# Nanobody variants against an Mlp-like protein

The target is an Mlp-like protein from Mesangiospermae.

Target sequence: MGRLEVEVETKSSADKIWEAIKETPTLFPKIFPDRYKSVEVLEGDGKNVGSVLLMNFVESTPGVTFSKDRIDEADEATKSLAYTVIEGEILAVYTTFKAKLQVVPKGDGSLVKWSLEYEKANEEVPEPNFIKDFATQTFKGLDAHFQN

Starting nanobody, numbered sequentially rather than by an antibody scheme: EVQLVESGGGLVQPGGSLRLSCAASGFTFNKMDDIHWVRRAPGKGEELVARIFLYTGYTYYADSVKGRFTISADISKNTAYLQMNSLRVEDTAVYYCARINLAELTYTPGNYFAHWGQGTLVTVSS

A model of the two together, with the target as the first chain:
């Protein structure tokens, strides 16, 4: 029953950031080759509710080799997305691992609001604070991609 | 002082076996540790050989060593191991043990923060 949040300002417009997020299977392995070997669509179109993505992590990634992420909510009007890890090693550590994001226009750029809801498998498990840095660097990396 | 110390390297003929040890001192391995064996051969970059995440027991092996190498850890002895069987000349390298702790991880693009040992040389030669 834990929650953490980050907000990331980008120079890229909300439309650009949102479209990049929807193209996760094709873009993320290219932008983040140090994180993902591949991202595959297992079910659905990879964008809409019910889609399942297989995230294959590079071998050096601590604690994980893959995750299967299901899209639970997707709203074009608000540029919001919710997803849940439904399979993967992380679930042995955090038995609930649910994320939400929203991309909001801010001036000529945008603000990405990202949050995680989680439950620890036991009291020895620390808060997943590393995920804040992971999420921040994801959205900064998308931004940098467009700023070339 | 926090240290990882590898041992067990040496000269061995092709087809032989070695067992590498990675002993931790100054700290105790815990469930959130992901222990890696990485090797560096002359003229080559780093290759992740094997890893074990202590919480789940999950292991990974490079294709080049699958079926021949086995990673393990004994928390009560504060030591991780790499059993290397059916050694080949191309296994010649300096072998490093690294510790990455999920609770202490600070993500930077392209890198994870980790503790490294100083390495132990394995030479496979006739």
């Amino acid at each position: 029953m834990g929650r953490l949040e980050v907000e990331v300002e980008t120079k890229s417009s909300a439309d650009k950031i949102w479209e990049a997020i929807k193209e996760t299977p094709t873009l993320f392995p290219k932008i983040f080759p140090d994180r993902y070997k591949s991202v595959e669509v297992l079910e659905g179109d990879g964008k809409n509710v019910g889609s399942v993505l297989l995230m294959n992590f590079v071998e050096s990634t601590p604690g994980v080799t893959f995750s299967k992420d299901r899209i639970d909510e997707a709203d074009e009007a608000t540029k919001s997305l919710a997803y849940t890890v439904i399979e993967g090693e992380i679930l042995a550590v955090y038995t609930t691992f649910k994320a939400k994001l929203q991309v909001v226009p801010k001036g000529d750029g945008s603000l990405v609001k990202w949050s995680l809801e989680y439950e620890k498998a036991n009291e020895e498990v620390p808060e997943p604070n590393f995920i804040k840095d992971f999420a921040t660097q994801t959205f900064k990396g998308l931004d940098a991609h467009f700023q070339n | 002082e926090v240290q990882l110390v590898e041992s067990g390297g040496g000269l061995v003929q092709p087809g032989g076996s070695l067992r590498l040890s990675c002993a931790a001192s100054g700290f105790t391995f815990n469930k959130m540790d992901d222990i890696h064996w990485v090797r560096r051969a002359p003229g080559k970059g780093e290759e992740l050989v094997a890893r074990i995440f202590l919480y789940t027991g999950y292991t990974y092996y490079a294709d080049s060593v699958k079926g021949r190498f086995t990673i393990s850890a004994d928390i009560s002895k504060n030591t991780a191991y790499l059993q290397m069987n059916s050694l080949r000349v191309e296994d010649t390298a300096v072998y490093y043990c690294a510790r990455i702790n999920l609770a202490e991880l600070t993500y930077t693009p392209g890198n994870y923060f980790a503790h490294w040992g100083q390495g132990t040389l394995v030479t496979v030669s006739s």

All structures and binding outcomes here are computational predictions, and none has been measured.

## 1. D34E and P109G

With D34E and P109G, the nanobody scores above the start and becomes the working design. In CDR1, Glu34 keeps the aspartate's contacts, resting on target Pro62 and hydrogen bonding to the backbone of target Gly63. In CDR3, Gly109 gives up most of the proline's contact with target Gln137.

Binder Tyr55 also trades packing on target Ala92 for Val125, while binder Met32 and Phe53 lose some packing. The longer acid may reach the target loop more comfortably, but neither mutation is tested alone.

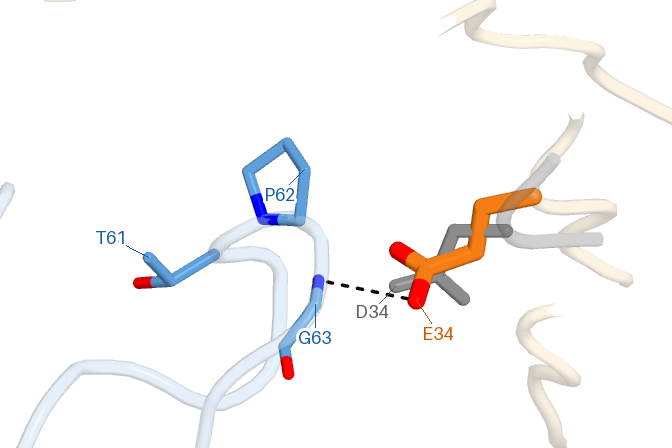
D34E beside target Thr61, Pro62 and Gly63, with the old side chain gray, the new one orange and the target's residues blue. These views use one predicted model apiece and draw its polar contacts as dashes; the text counts only contacts that most of the models share.

## 2. E34R, L102F, L105N and Y107F

Combining E34R, L102F, L105N and Y107F ranks far worse than the working design, and no reliable binding pose emerges. Arg34 reverses the charge beside target Gly63, and Phe102 enlarges a residue that only grazes the target. Asn105 puts a polar amide where leucine lies against target Pro62 and Phe130, while Phe107 lacks the hydroxyl that probably bonds to target Arg35. Any of these could contribute.

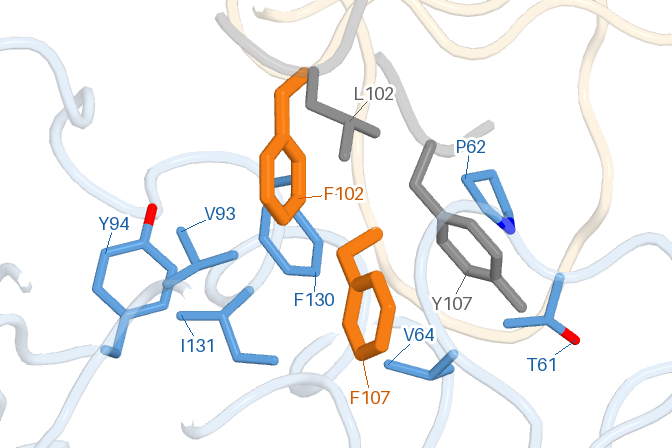
Y107F and L102F, laid onto the earlier design's pose, with target Pro62, Val93 and Phe130.

## 3. R51L, Y55T, A103N and Y112H

The variant carrying R51L, Y55T, A103N and Y112H comes out far behind and cannot be placed confidently on the target. In the working design's CDR2, Arg51 hydrogen bonds to the backbone of target Glu59, Thr61 and Val64, and Tyr55 bonds to target Asn122. A leucine side chain cannot make such bonds, and threonine is probably too short. Asn103 and His112 also bring more polarity to contacts with target Pro126 and Pro62, respectively.

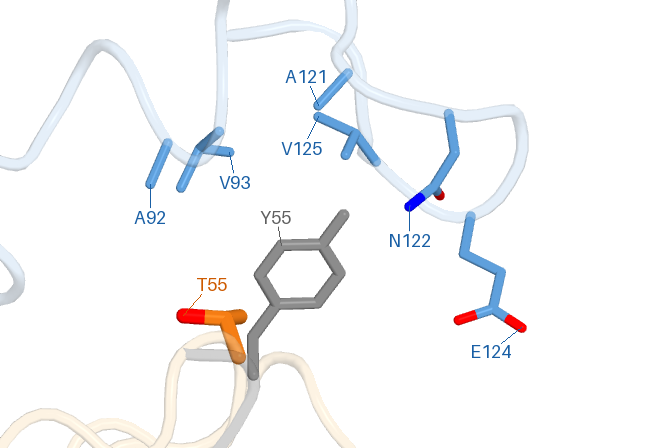
Y55T, overlaid on the earlier design's pose, near target Val93, Asn122 and Val125.

## 4. T56M and L102Q

T56M with L102Q scores far below the working design, leaving no dependable pose. Both original residues make only glancing contact: Thr56 with target Ala92 and Val93, and Leu102 with target Pro62, Gly63 and Pro126. Such light contacts do not explain so large a drop, though methionine may crowd its neighbours and glutamine may suit these nonpolar surroundings poorly.

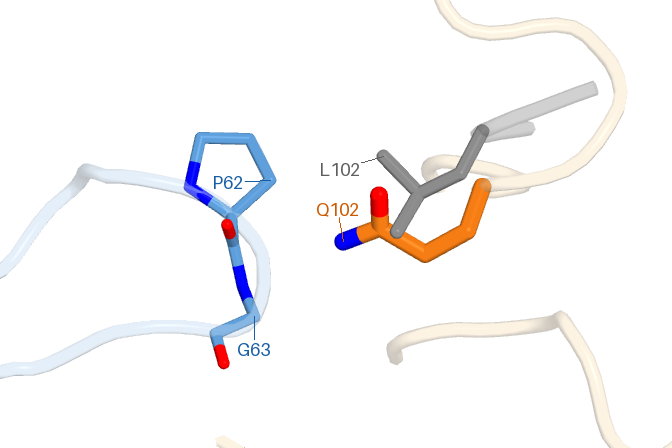
L102Q next to target Pro62 and Gly63.

## 5. Y58N, I100V, G109A and F113Y

Together, Y58N, I100V, G109A and F113Y rank better, and all four are carried forward. In CDR2, Asn58 gives up the tyrosine's packing against target Glu89 and Ala92, only brushing Glu89. In CDR3, the smaller Val100 still meets target Pro62, while Ala109 and Tyr113 make no lasting target contact.

The unchanged binder Tyr107 leaves target Arg35, settles against target Phe130 and bonds through its own backbone to target Asp133. The gain may therefore reflect a repositioned CDR3, since none of the new side chains adds a contact.

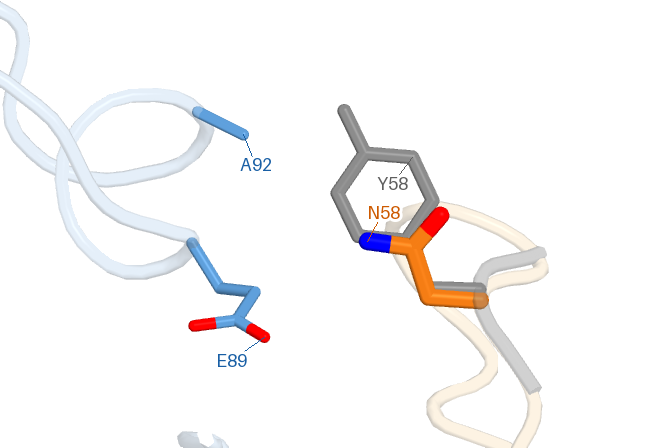
Y58N beside target Glu89 and Ala92.

## 6. D33Y, F53N, V100I and L105V

The set D33Y, F53N, V100I and L105V falls far behind the new working design, with no trustworthy pose. Asn53 removes an aromatic ring from target Val93, and Val105 shortens the side chain spanning target Pro62 and Phe130, so lost hydrophobic packing is a plausible cause. Ile100 restores the starting residue, and Tyr33 adds bulk at a position with no regular target contact.

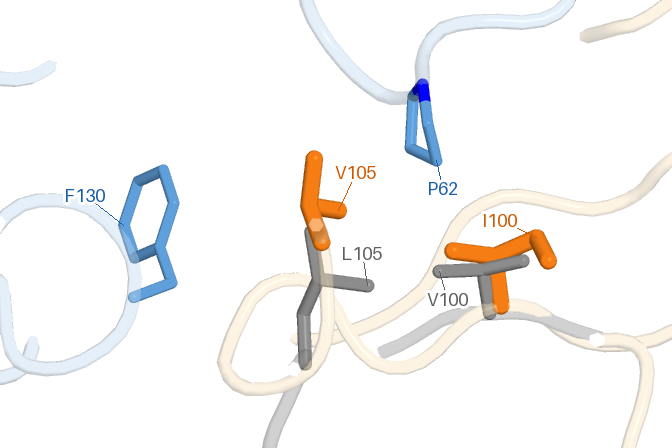
L105V and V100I, placed on the earlier design's pose, with target Pro62 and Phe130.

## 7. V100F, L102H, Y107Q and T108Y

Changing CDR3 with V100F, L102H, Y107Q and T108Y ranks far worse and leaves the pose uncertain. In the working design, Leu102 now lies against target Pro62, Gly63 and Phe130, and Tyr107 covers target Phe130 and Phe134. Histidine and glutamine probably match this greasy surface less well. Large rings may also be hard to fit at position 100, against target Pro62, and at 108, near target Asp133 and Gln137.

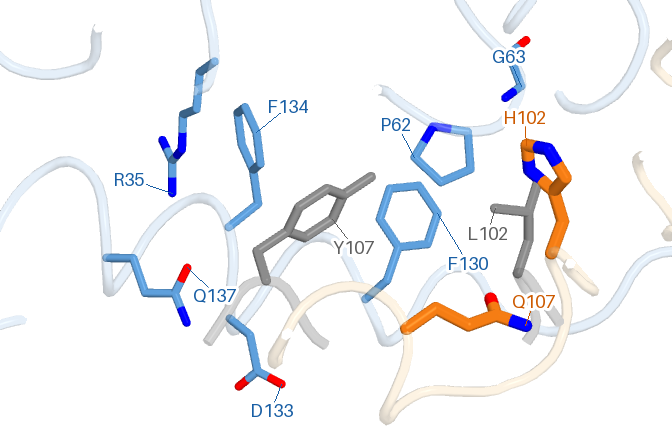
L102H and Y107Q among target Pro62, Gly63, Phe130 and Phe134.

## 8. N58S and V100I

The pair N58S and V100I scores below the working design and is not kept. Locally little changes: Ser58 skims target Glu89 as asparagine does, and Ile100 still rests on target Pro62. Farther along CDR3, however, Tyr107 loses its backbone bond to target Asp133 and its packing on target Phe134. Isoleucine's extra carbon may nudge the loop away from the target helix, although an effect of Ser58 cannot be excluded.

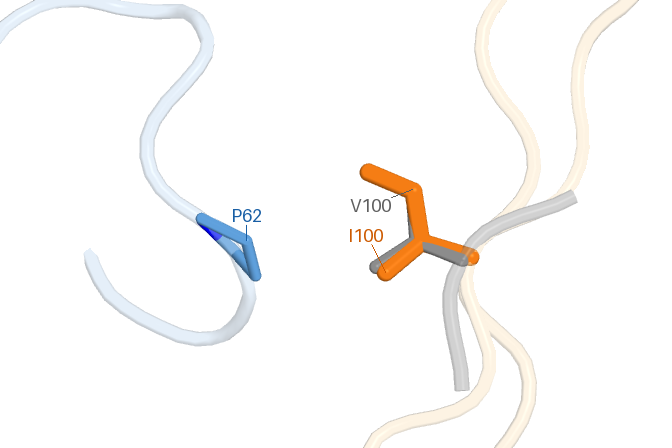
V100I against target Pro62.

## 9. M32R, E34F, Y107E and T108S

With M32R, E34F, Y107E and T108S, the prediction comes out far behind and settles on no clear pose. Arg32 brings a charge to the contact with target Pro126, and Glu107 puts an acid beside target Phe130, Phe134 and the like-charged Asp133. Burying either charge is likely to be costly. Phe34 cannot offer a side-chain hydrogen bond to target Gly63, while Ser108 is a milder change at the interface edge.

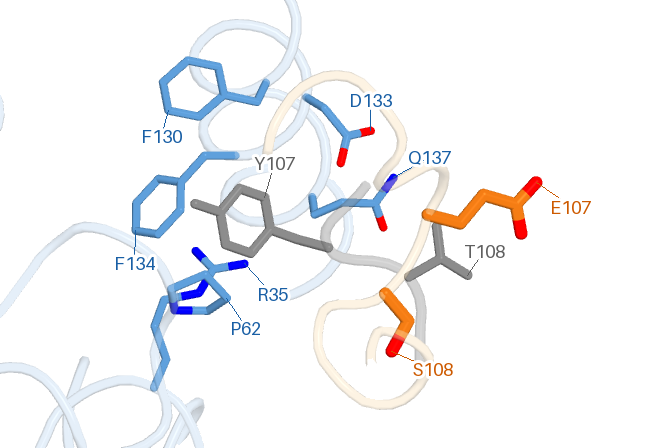
Y107E and T108S, laid onto the earlier design's pose, near target Phe130, Asp133, Phe134 and Gln137.

## 10. R51L, F53V, L102W and Y112R

R51L, F53V, L102W and Y112R together score far below the working design, without a credible pose. Leu51 removes the arginine that bonds to the target backbone, and Val53 offers target Val93 less surface. Arg112 replaces a ring on target Pro62 with a charged chain. Trp102 remains hydrophobic but may be too large for the space between target Pro62 and Phe130.

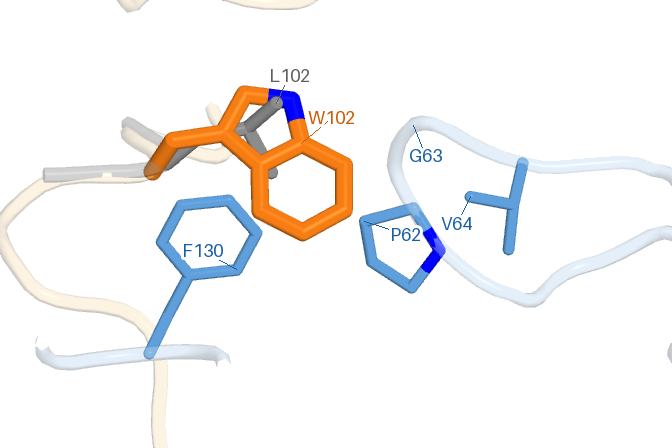
L102W, overlaid on the earlier design's pose, with target Pro62, Gly63, Val64 and Phe130.

## 11. L102A and Y112S

Trimming two CDR3 side chains with L102A and Y112S ranks far worse, and the complex is no longer modelled with confidence. Leu102 and Tyr112 both help enclose target Pro62, and the leucine also reaches target Gly63 and Phe130. Neither replacement adds bulk or charge, which suggests that the packing supplied by one or both original residues matters.

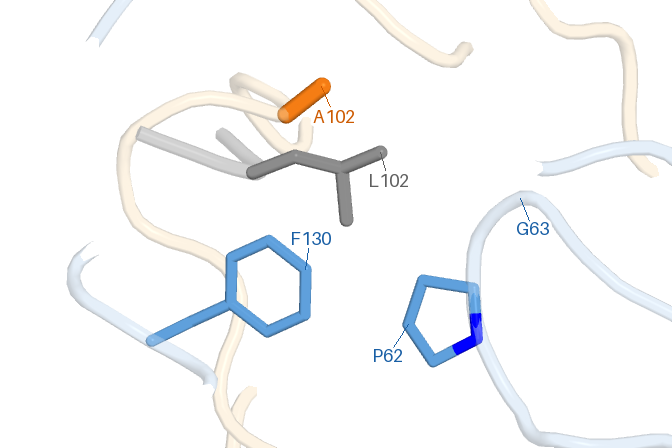
L102A beside target Pro62, Gly63 and Phe130.

## 12. K31S, V100I, L105A and Y107F

The combination of K31S, V100I, L105A and Y107F comes out behind the working design. Ser31 loses the CDR1 salt bridge to target Glu124, and Ala105 leaves target Pro62 and scarcely reaches Phe130. Ile100 stays on target Pro62.

Phe107 keeps the backbone bond to target Asp133 and the contact with Phe134, but exchanges target Phe130 for Arg35 and Gln137. Binder His36 gains a contact with target Ser60. Thinner coverage of target Phe130 is one plausible cost among several.

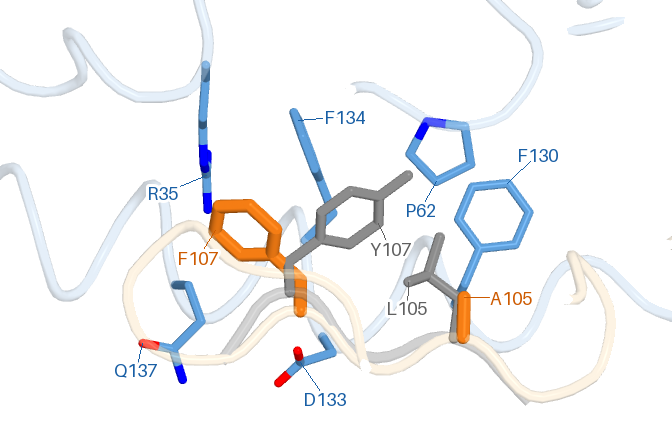
Y107F and L105A with target Arg35, Pro62, Phe130 and Phe134.

## 13. Y55N, L102Y, Y107P and Y112T

A variant with Y55N, L102Y, Y107P and Y112T scores far below the working design and has no reliable pose. It strips the ring of Tyr55 from target Val93 and Val125, that of Tyr107 from target Phe130 and Phe134, and that of Tyr112 from target Pro62. Pro107 also constrains the backbone where it bonds to target Asp133, and Tyr102 may overfill the leucine's space.

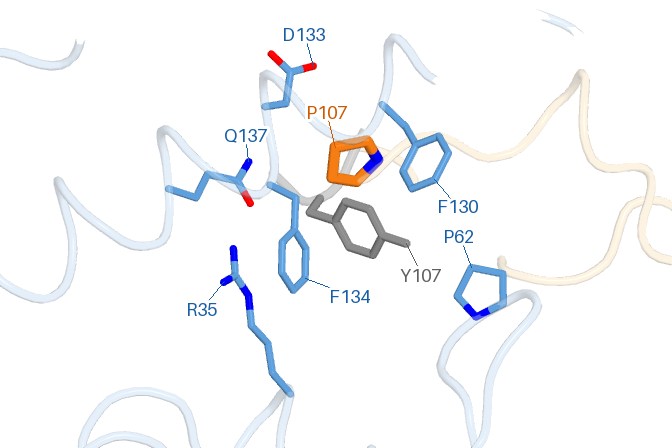
Y107P near target Phe130, Asp133 and Phe134.

## 14. K31N and R51L

K31N plus R51L ranks far worse, with no convincing placement on the target. Both mutations remove a positive charge: Lys31 pairs with target Glu124, and Arg51 bonds to the backbone of target Glu59, Thr61 and Val64. Round 12 loses the same salt bridge yet retains a pose, so the arginine is the likelier cause.

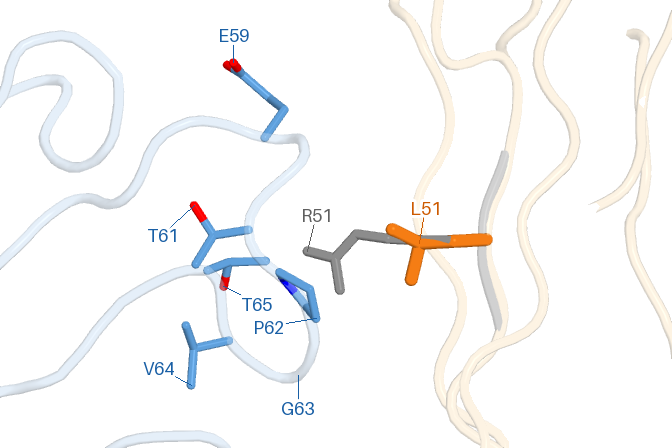
R51L, placed on the earlier design's pose, by the target loop from Glu59 to Thr65.

## 15. N58S, Y107M, A109P and Y113F

Introducing N58S, Y107M, A109P and Y113F comes out ahead in the prediction, and this variant becomes the working design. Met107 keeps the packing on target Phe130 and Phe134, a natural setting for a flexible, sulfur-bearing chain, but drops the backbone bond to target Asp133. Pro109, a return to the starting residue, now rests on the target's Asp34. Ser58 and Phe113 make no persistent target contact.

Elsewhere, binder Thr108 gains a hydrogen bond to target Gln137, binder Leu102 reaches target Pro126, and binder Met32 meets target Val125. These gains appear to outweigh the loss of the binder's Lys31 salt bridge, Arg51's bond to target Glu59 and Tyr55's contact with target Val125. No single mutation can take the credit.

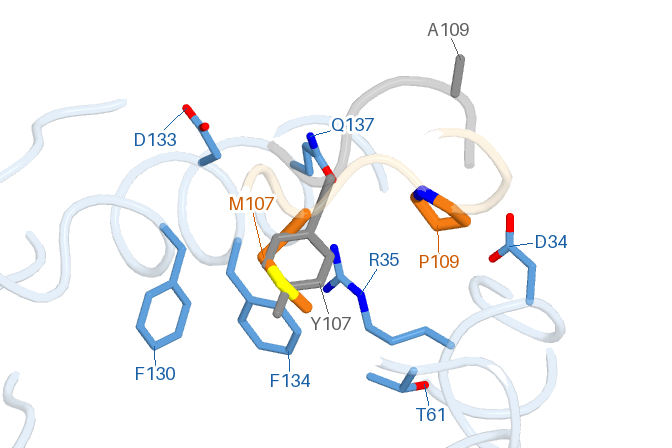
Y107M and A109P with target Asp34, Phe130, Phe134 and Gln137.

## 16. R51N and P109T

R51N with P109T scores far below the updated working design, and the pose becomes unreliable. Asparagine can donate hydrogen bonds, but it is neutral and probably too short to reach the backbone of target Val64 as Arg51 does. Thr109 removes the proline ring from the target's Asp34. Earlier working designs tolerate glycine and alanine at 109, which again points toward the arginine.

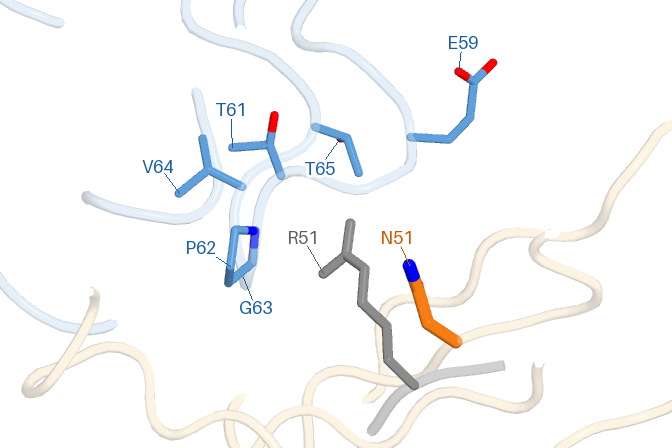
R51N beside target Glu59, Thr61 and Val64.

## 17. R51L and V100L

Pairing R51L with V100L ends up far behind, again without a dependable pose. Leu51 cannot preserve the arginine's bond to target Val64, and Leu100 changes the size and branching of a side chain against target Pro62. Both may contribute, but the result matches every other variant lacking Arg51.

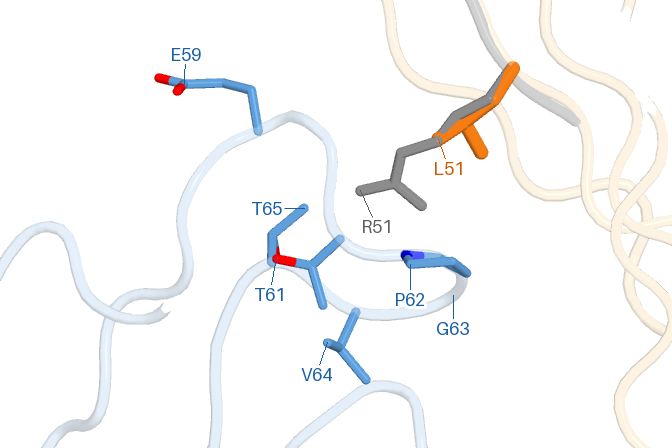
R51L, laid onto the earlier design's pose, near target Thr61, Pro62 and Val64.

## The resulting design

The best design comes from round 15. It ranks far better than the start, and its predicted interface is moderately confident. Its net mutations are D34E, Y58S, I100V and Y107M.

Final sequence: EVQLVESGGGLVQPGGSLRLSCAASGFTFNKMDEIHWVRRAPGKGEELVARIFLYTGSTYYADSVKGRFTISADISKNTAYLQMNSLRVEDTAVYYCARVNLAELTMTPGNYFAHWGQGTLVTVSS

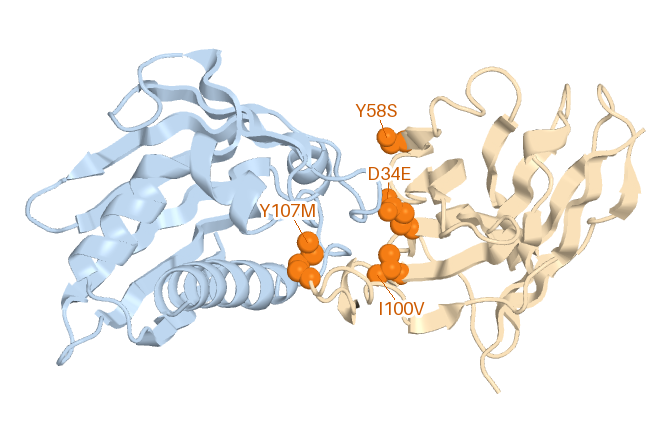
The whole final complex, with the target pale blue, the binder pale orange and side chains that differ from the start as orange spheres.

## What this target wants from a binder

The predictions favor a binder that surrounds target Pro62 and hydrogen bonds to the nearby backbone. Binder Arg51 and Glu34 supply the bonds, while Val100, Leu105 and the ring of Tyr112 supply nonpolar packing.

They also favor medium-sized hydrophobic side chains against the target helix. Binder Leu102, Leu105 and Met107 converge on target Phe130, and methionine or tyrosine at 107 can cover target Phe134 as well. Binder Thr108 adds a polar contact with target Gln137. On the adjoining surface, the binder's aromatic Phe53 and Tyr55 cover target Val93, Tyr55 bonds to target Asn122, and nonpolar Met32 and Ala103 meet target Pro126. Binder positions 58, 109 and 113 accept some variety.

The changes to avoid are replacements of binder Arg51, Leu102 or Tyr112, and charged or small polar residues at the hydrophobic contacts. Every variant altering one of those three residues ranks far worse, although each carries other mutations too, so their individual importance for predicted binding remains an inference.